Target, a DUF2262 domain-containing protein from Myroides pelagicus: MKLTAEHFVPSEYDEQTLERIIEINEFPVILSIFNADDNLEEILVDVNQTMEHLTELNKKGIQLITDKLFKTYSKKHSISQEEFAADFNLVSLYFTGDGEAEFTYEGNEEIFGEQIVCISLVNGRFEKDIAVEG

Starting design, an 82-residue minibinder: FREDIERKGRIVDNLFRDARKVDARGRKLVAVYAYQTLKKTQLLRRLAAAAGDTEATAGFERLIELVDEVFQLLSEIAAANS

Predicted starting complex, target first:
Amino acid sequence: MKLTAEHFVPSEYDEQTLERIIEINEFPVILSIFNADDNLEEILVDVNQTMEHLTELNKKGIQLITDKLFKTYSKKHSISQEEFAADFNLVSLYFTGDGEAEFTYEGNEEIFGEQIVCISLVNGRFEKDIAVEG
Amino acid sequence: FREDIERKGRIVDNLFRDARKVDARGRKLVAVYAYQTLKKTQLLRRLAAAAGDTEATAGFERLIELVDEVFQLLSEIAAANS
């Protein structure tokens, strides 16, 4: 499906952010676009390109998170690397402009609790820095 | 930059308010929106610094600290409920 400006509404927190709830693998995802620079059409090109390849990008993102966090975060749990990876679900995509998108995940509840795990897609490639917040 | 600082300040105030009022699912959502605010505020700080606007740079740096406080509040509430 090709997304256009009509598919989005202003965020309740930030009038400069447009958002839409989409469903990926039966999970709701907040798709957000920062729209303050009159470049919405350019950002929508990036949004649609990312969405077209989202399954592959999501798999790569989860692999990066697993590669970086599994050893440290799974120490006190009887969980395989495959189970750790399978528990991640994408919950937000935030397009900030300039070819950047923020992917936000929730993971295994016993390990991460209410925390979120965040990675950045820059020029089609995930940066290796991972933020765990909450 | 002044208008941006004021706008982001109101967003952060709302995030603090909601963090105290919502359940676990709501707190995950507050974290998502706090992270969005963090990323855009960091960009605005870099733009202000590149423009040589030291007052705006300091304003955005203060906002980044406040967003970090939202994350700390979320962590404290989660720990209290565990």
């Amino acid at each position: 499906m090709k997304l256009t400006a009509e598919h989005f509404v202003p965020s309740e927190y930030d009038e400069q952010t447009l958002e839409r709830i989409i469903e990926i693998n039966e999970f709701p995802v907040i798709l957000s676009i920062f729209n303050a620079d009159d470049n919405l059409e350019e950002i929508l090109v990036d949004v649609n390109q990312t969405m077209e390849h989202l399954t592959e990008l999501n798999k790569k993102g989860i692999q990066l998170i697993t590669d970086k966090l599994f050893k440290t975060y799974s120490k006190k749990h009887s969980i395989s690397q495959e189970e750790f990876a399978a528990d991640f679900n994408l919950v937000s995509l935030y397009f900030t402009g300039d070819g950047e998108a923020e992917f936000t995940y929730e993971g295994n509840e016993e390990i991460f609790g209410e925390q979120i795990v965040c990675i950045s897609l820059v020029n089609g490639r995930f940066e290796k820095d991972i933020a765990v917040e909450g | 930059f002044r208008e941006d600082i004021e706008r982001k300040g109101r967003i952060v105030d709302n995030l603090f308010r909601d963090a105290r009022k919502v359940d676990a699912r709501g707190r995950k959502l507050v974290a998502v929106y706090a992270y969005q605010t963090l990323k855009k505020t960091q960009l605005l700080r870099r733009l202000a610094a590149a423009a040589g606007d030291t007052e705006a740079t300091a304003g955005f740096e203060r906002l980044i600290e406040l967003v970090d406080e939202v994350f700390q509040l979320l962590s404290e509430i989660a720990a209290a409920n565990s």

The site is a face of β-strands edged by acidic loops. The binder's helix 1 meets the loop carrying target Y13, D14 and E15. Helix 2 lies across the strands, over target F34, Y94, E102, E106 and I116, and helix 3 reaches target E114 and E133.

All structures and binding outcomes here are computed, and none comes from an experiment. Each variant is compared with the template, meaning the best design so far, and mutations always refer to the binder.

L29P, in helix 2, ranks lower. The leucine only grazes target I30, and proline makes no lasting contact. Nearby, binder R25 loses its salt bridge to target E106, so a likely cause is proline disturbing the helix.

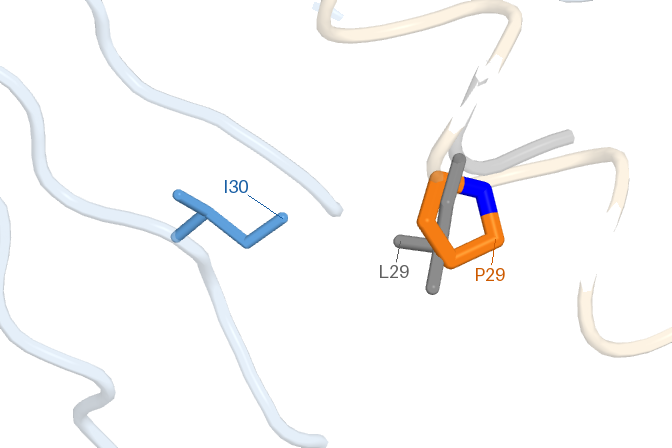
L29P near target I30, with the old side chain gray, the new one orange and target residues blue. Each close-up shows one of several predicted models, with close polar atoms joined by dashes; only those that persist from model to model count as bonds in the text.

R7K, in helix 1, leaves predicted affinity about the same. Lysine keeps the salt bridge to target E15 but gives up packing on Q16, suggesting that either positive side chain can serve. The template stays.

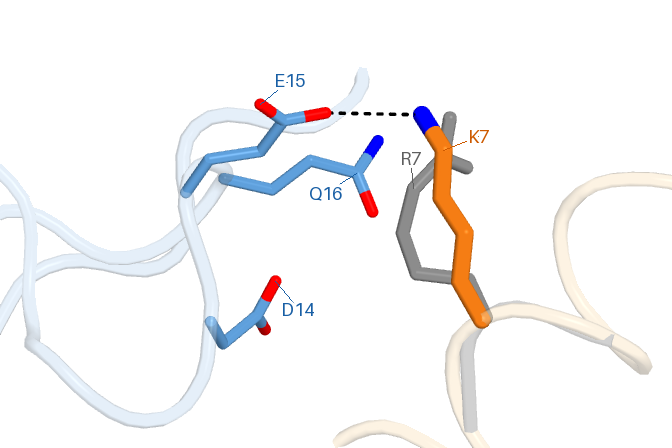
R7K with target D14, E15 and Q16.

With R25Y in helix 2, the ranking is essentially unchanged. The salt bridge to target E106 goes, and tyrosine finds no stable partner. That bridge may be dispensable because binder K28 also pairs with E106. The mutation is not kept.

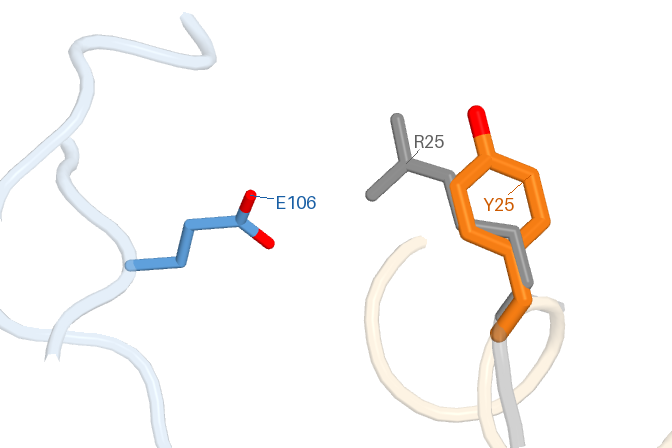
R25Y with target E106.

Together, A24Q and R25M in helix 2 and L74R in helix 3 are predicted to bind much worse. Binder Q24 trades packing on target E114 for a hydrogen bond to E109, M25 loses the bridge to target E106, and R74 gains one to target E114. Meanwhile, helix 1 loses contacts with target Y13 and Q16. Those distant losses may outweigh the gains, but no single mutation can be blamed.

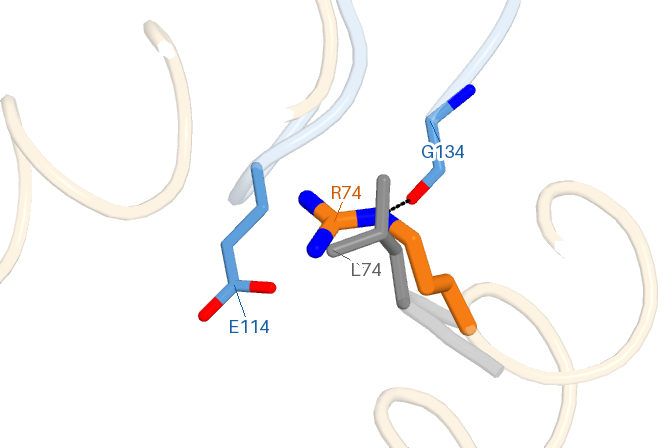
L74R with target E114 and G134.

K40E, in helix 2, is computed to be roughly neutral. Glutamate still packs on target F34 and adds hydrogen bonds to T17 and Y94, but it sits near the like charge of target D14. These effects may cancel, and the template is unchanged.

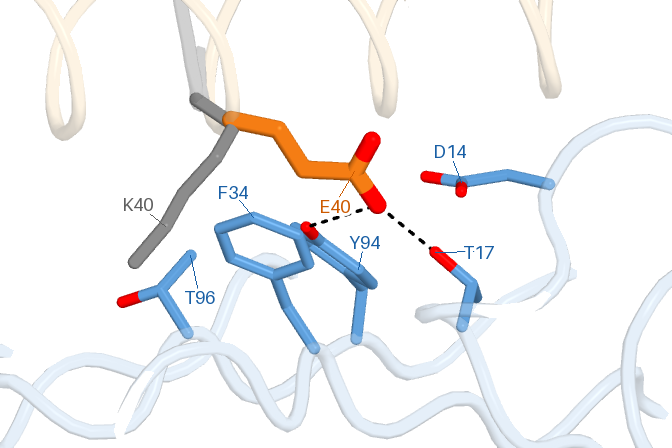
K40E with target D14, T17, F34, Y94 and T96.

L15F, in helix 1, ranks higher. Both side chains pack on target Y13, and phenylalanine plausibly offers that ring a broader, flatter surface. Binder Y35 also picks up target A131. This variant becomes the template.

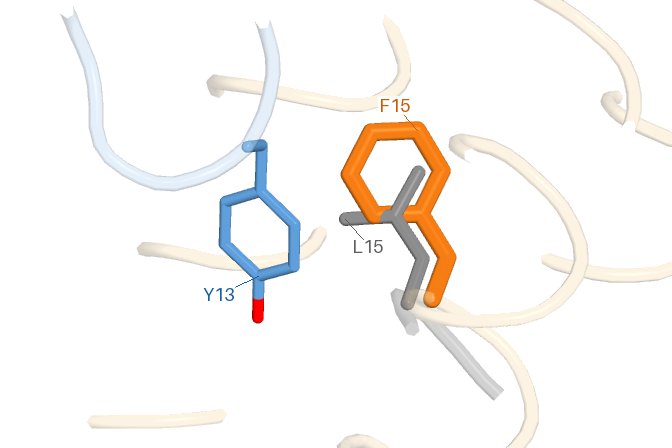
L15F with target Y13.

Predicted affinity is far lower with V30W in helix 2. Valine just brushes target Y13, while tryptophan makes no sustained target contact. Binder N14 and D18 both lose Y13, which suggests that the bulky ring disrupts the arrangement around that tyrosine.

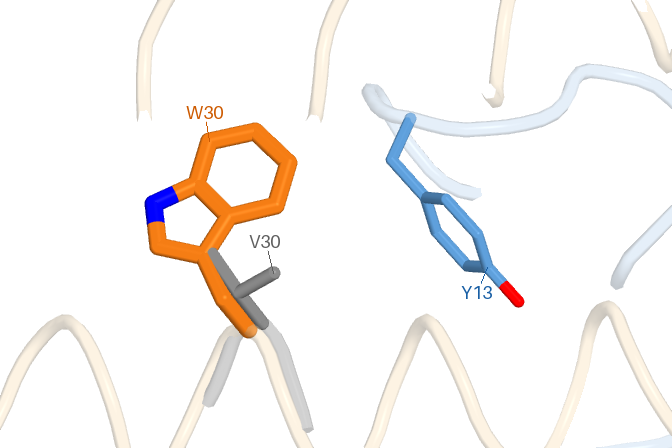
V30W with target Y13.

The combination of K8M in helix 1 with K39P and K40L in helix 2 is computed to be strongly unfavorable. Binder M8 loses the salt bridge to target D14. P39 and L40 still pack on target E102 and F34, respectively, though the hydrogen bond from position 40 to the target T96 backbone disappears. A mid-helix proline is the natural suspect, but it is not tested alone.

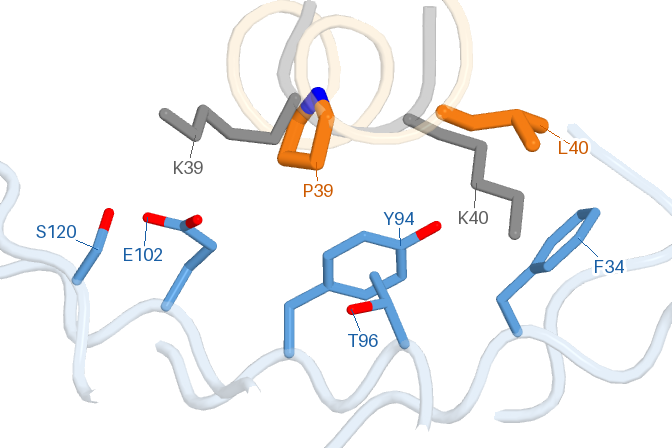
K40L and K39P with target F34, Y94, T96, E102 and S120.

K8V in helix 1, with K28S and Q36V in helix 2, ranks about level with the template. The salt bridges to target D14 and E106 go, although serine hydrogen-bonds to the target E114 backbone. Binder V36 keeps its packing on target Y94 but loses hydrogen bonds to S32 and S92. New contacts elsewhere, including binder K39 on target Y94, may compensate. None of these mutations is carried forward.

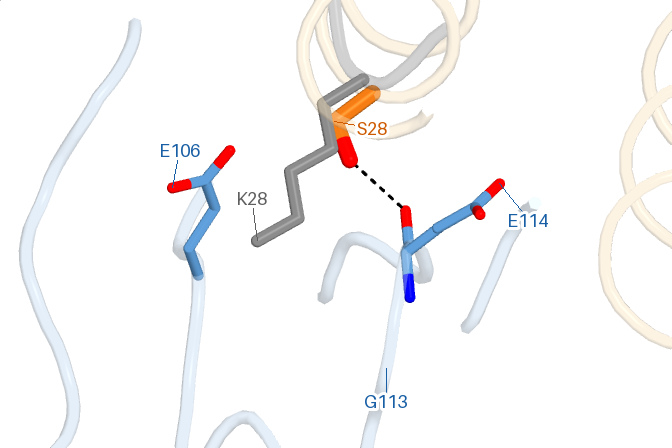
K28S with target E106, G113 and E114.

On its own, K28A is expected to hurt a great deal. The lysine bridges to target E106, hydrogen-bonds to the G113 backbone and packs on E114, whereas alanine hardly reaches the surface. Since serine is tolerated in the previous combination, charge may not be essential. A polar hold on this target loop could be what counts, though serine's accompanying mutations cloud the comparison.

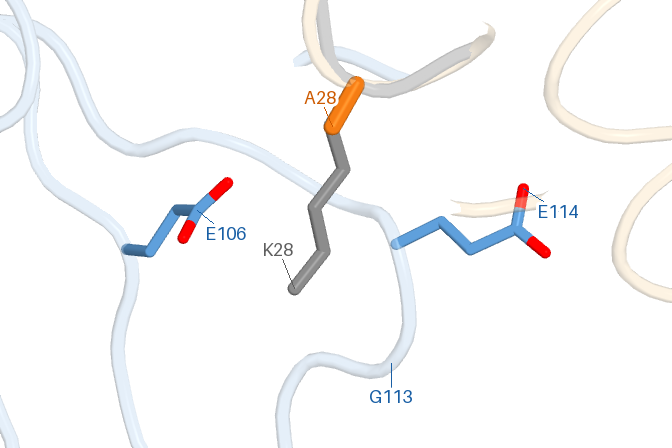
K28A with target E106, G113 and E114.

K39H, in helix 2, is predicted to bind worse. Histidine keeps the packing on target E102 and adds hydrogen bonds to E100 and E102, so the contacts do not explain the drop. One possibility is that a mostly neutral ring suits this acidic patch less well than lysine.

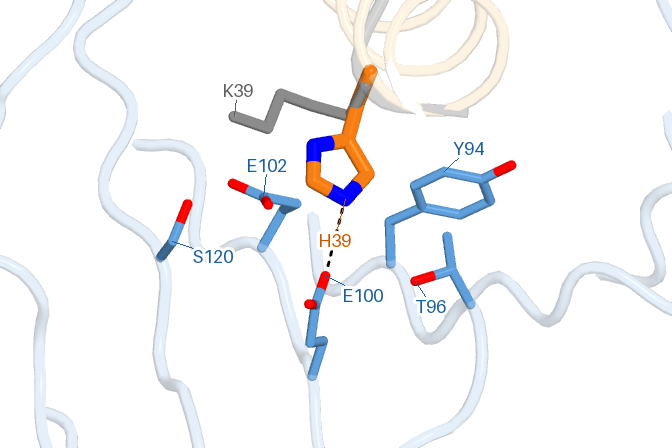
K39H with target Y94, T96, E100, E102 and S120.

L43F, further along helix 2, makes no real difference to predicted affinity. Either residue packs on target D98, and the larger ring finds no new partner. Leucine stays.

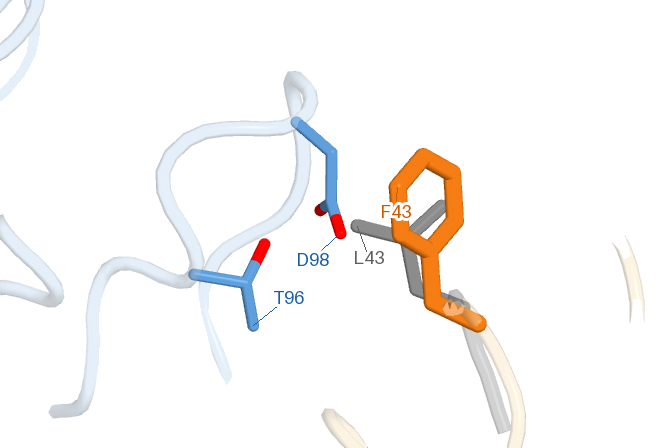
L43F with target T96 and D98.

Q36R, in the middle of helix 2, ranks far lower. Arginine keeps glutamine's hydrogen bonds to target S32 and S92 and its packing on Y94, and only the contact of binder L43 with target D98 is lost. That hardly accounts for so large a drop. Given that valine is tolerated in combination, a long, charged side chain may simply fit poorly against these uncharged residues.

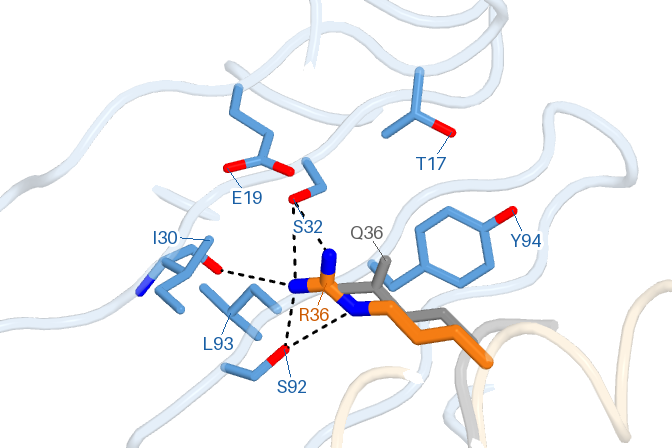
Q36R with target T17, E19, I30, S32, S92, L93 and Y94.

Combining N14S, F15A and D18S in helix 1 lowers predicted affinity. All the original side chains pack on target Y13, and the aspartate also hydrogen-bonds to it. The shorter replacements lose these contacts, which points to the value of surrounding Y13 without showing which position matters most.

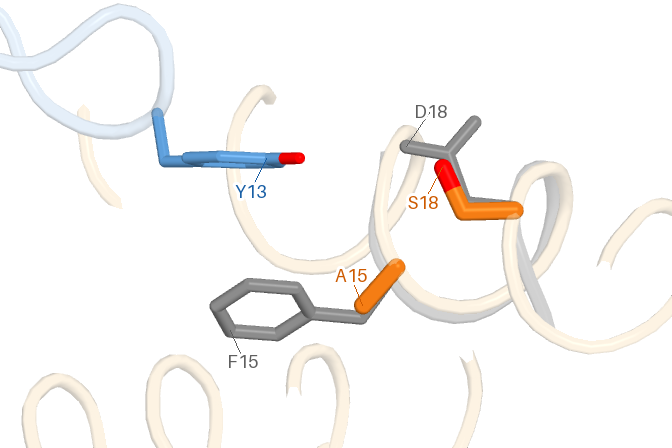
D18S and F15A with target Y13.

F15W in helix 1, plus Y33D and L43R in helix 2, is predicted to bind far worse. Binder R43 gains salt bridges to target D37 and D98, along with hydrogen bonds to the target backbone. However, binder W15, D33, N14 and D18 all lose their hold on target Y13, and position 33 loses its hydrogen bond to target E19. The new bridges apparently cannot make up for this, although the individual effects are unresolved.

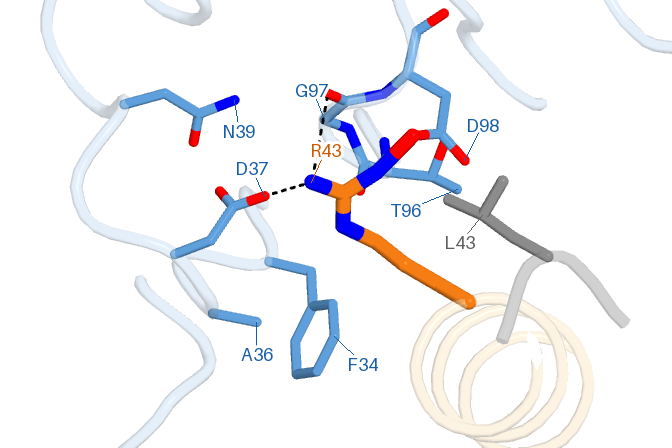
L43R with target F34, D37, T96, G97 and D98.

K8R in helix 1, with Y35R and K40A in helix 2, is computed to be favorable. Binder R8 keeps the bridge to target D14, adds a hydrogen bond to Q16 and packs on F34. Binder R35 still packs on target E102 and C118, and now forms salt bridges to E102 and E133. Binder A40 keeps contact with target F34, while neighboring K39 gains a bridge to target E100. Better charge matching is a reasonable explanation, but the credit belongs to the set, which is carried into the new template.

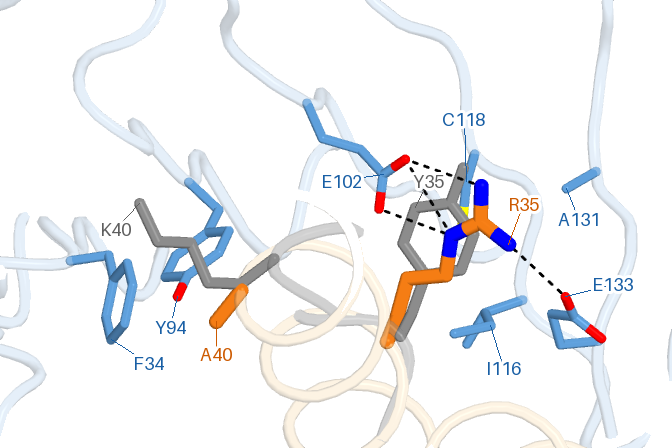
Y35R and K40A with target F34, Y94, E102, I116, C118, A131 and E133.

R7M in helix 1, with A40M and L44V in helix 2, ranks lower. Binder M7 still packs on target Q16 but loses the hydrogen bond to it and the salt bridge to E15. Binder M40 spreads over target D14, F34 and Y94, and V44 stays on target F34. Losing the charge at position 7 would fit with lysine being tolerated there, but either of the other mutations could contribute.

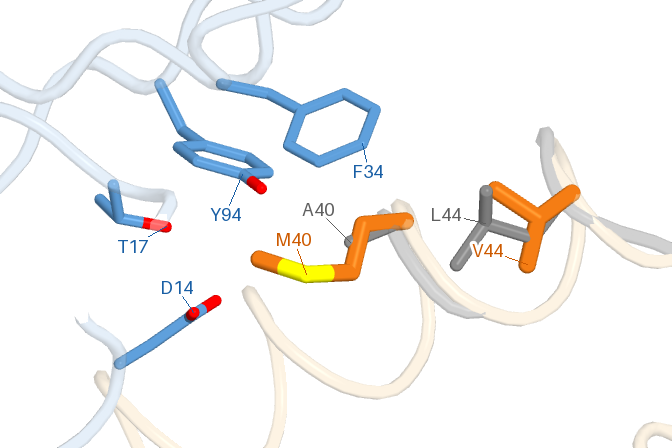
A40M and L44V with target D14, T17, F34 and Y94.

The best design overall carries K8R, L15F, Y35R and K40A. It ranks far higher than the start, and its interface is predicted with confidence.

Final design: FREDIERRGRIVDNFFRDARKVDARGRKLVAVYARQTLKATQLLRRLAAAAGDTEATAGFERLIELVDEVFQLLSEIAAANS

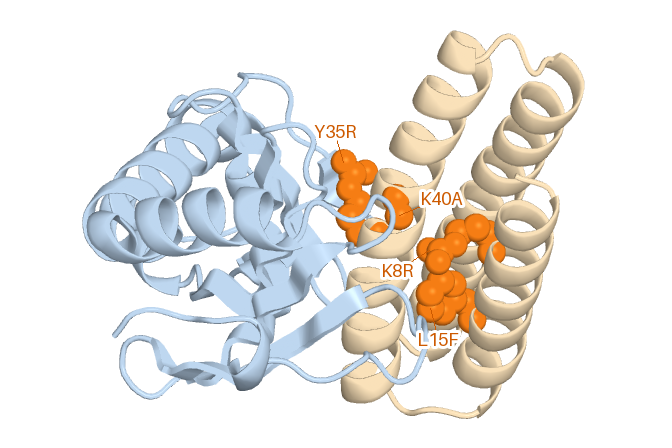
The final complex, with the target pale blue, the binder pale orange and side chains that differ from the start shown as orange spheres.

The predictions favor a binder that surrounds target Y13, using phenylalanine at 15 alongside I11, N14, D18 and Y33. They also favor positive side chains facing the target's acidic residues: binder R7 and R8 at target E15 and D14, R27 and K28 at target E114 and E106, and R35 and K39 at target E100, E102 and E133. The support for R8 and R35 comes only from a combined variant.

Between these charges, the favored design uses uncharged residues. Binder A31 and V32 sit on target I116, Q36 on target Y94, and A40, L43 and L44 around target F34. Positions 25 and 40 appear fairly tolerant.

The predictions argue against proline in helix 2, tryptophan at 30, alanine at 28, arginine at 36 and histidine at 39. They also disfavor variants that gain salt bridges elsewhere while loosening the hold on target Y13.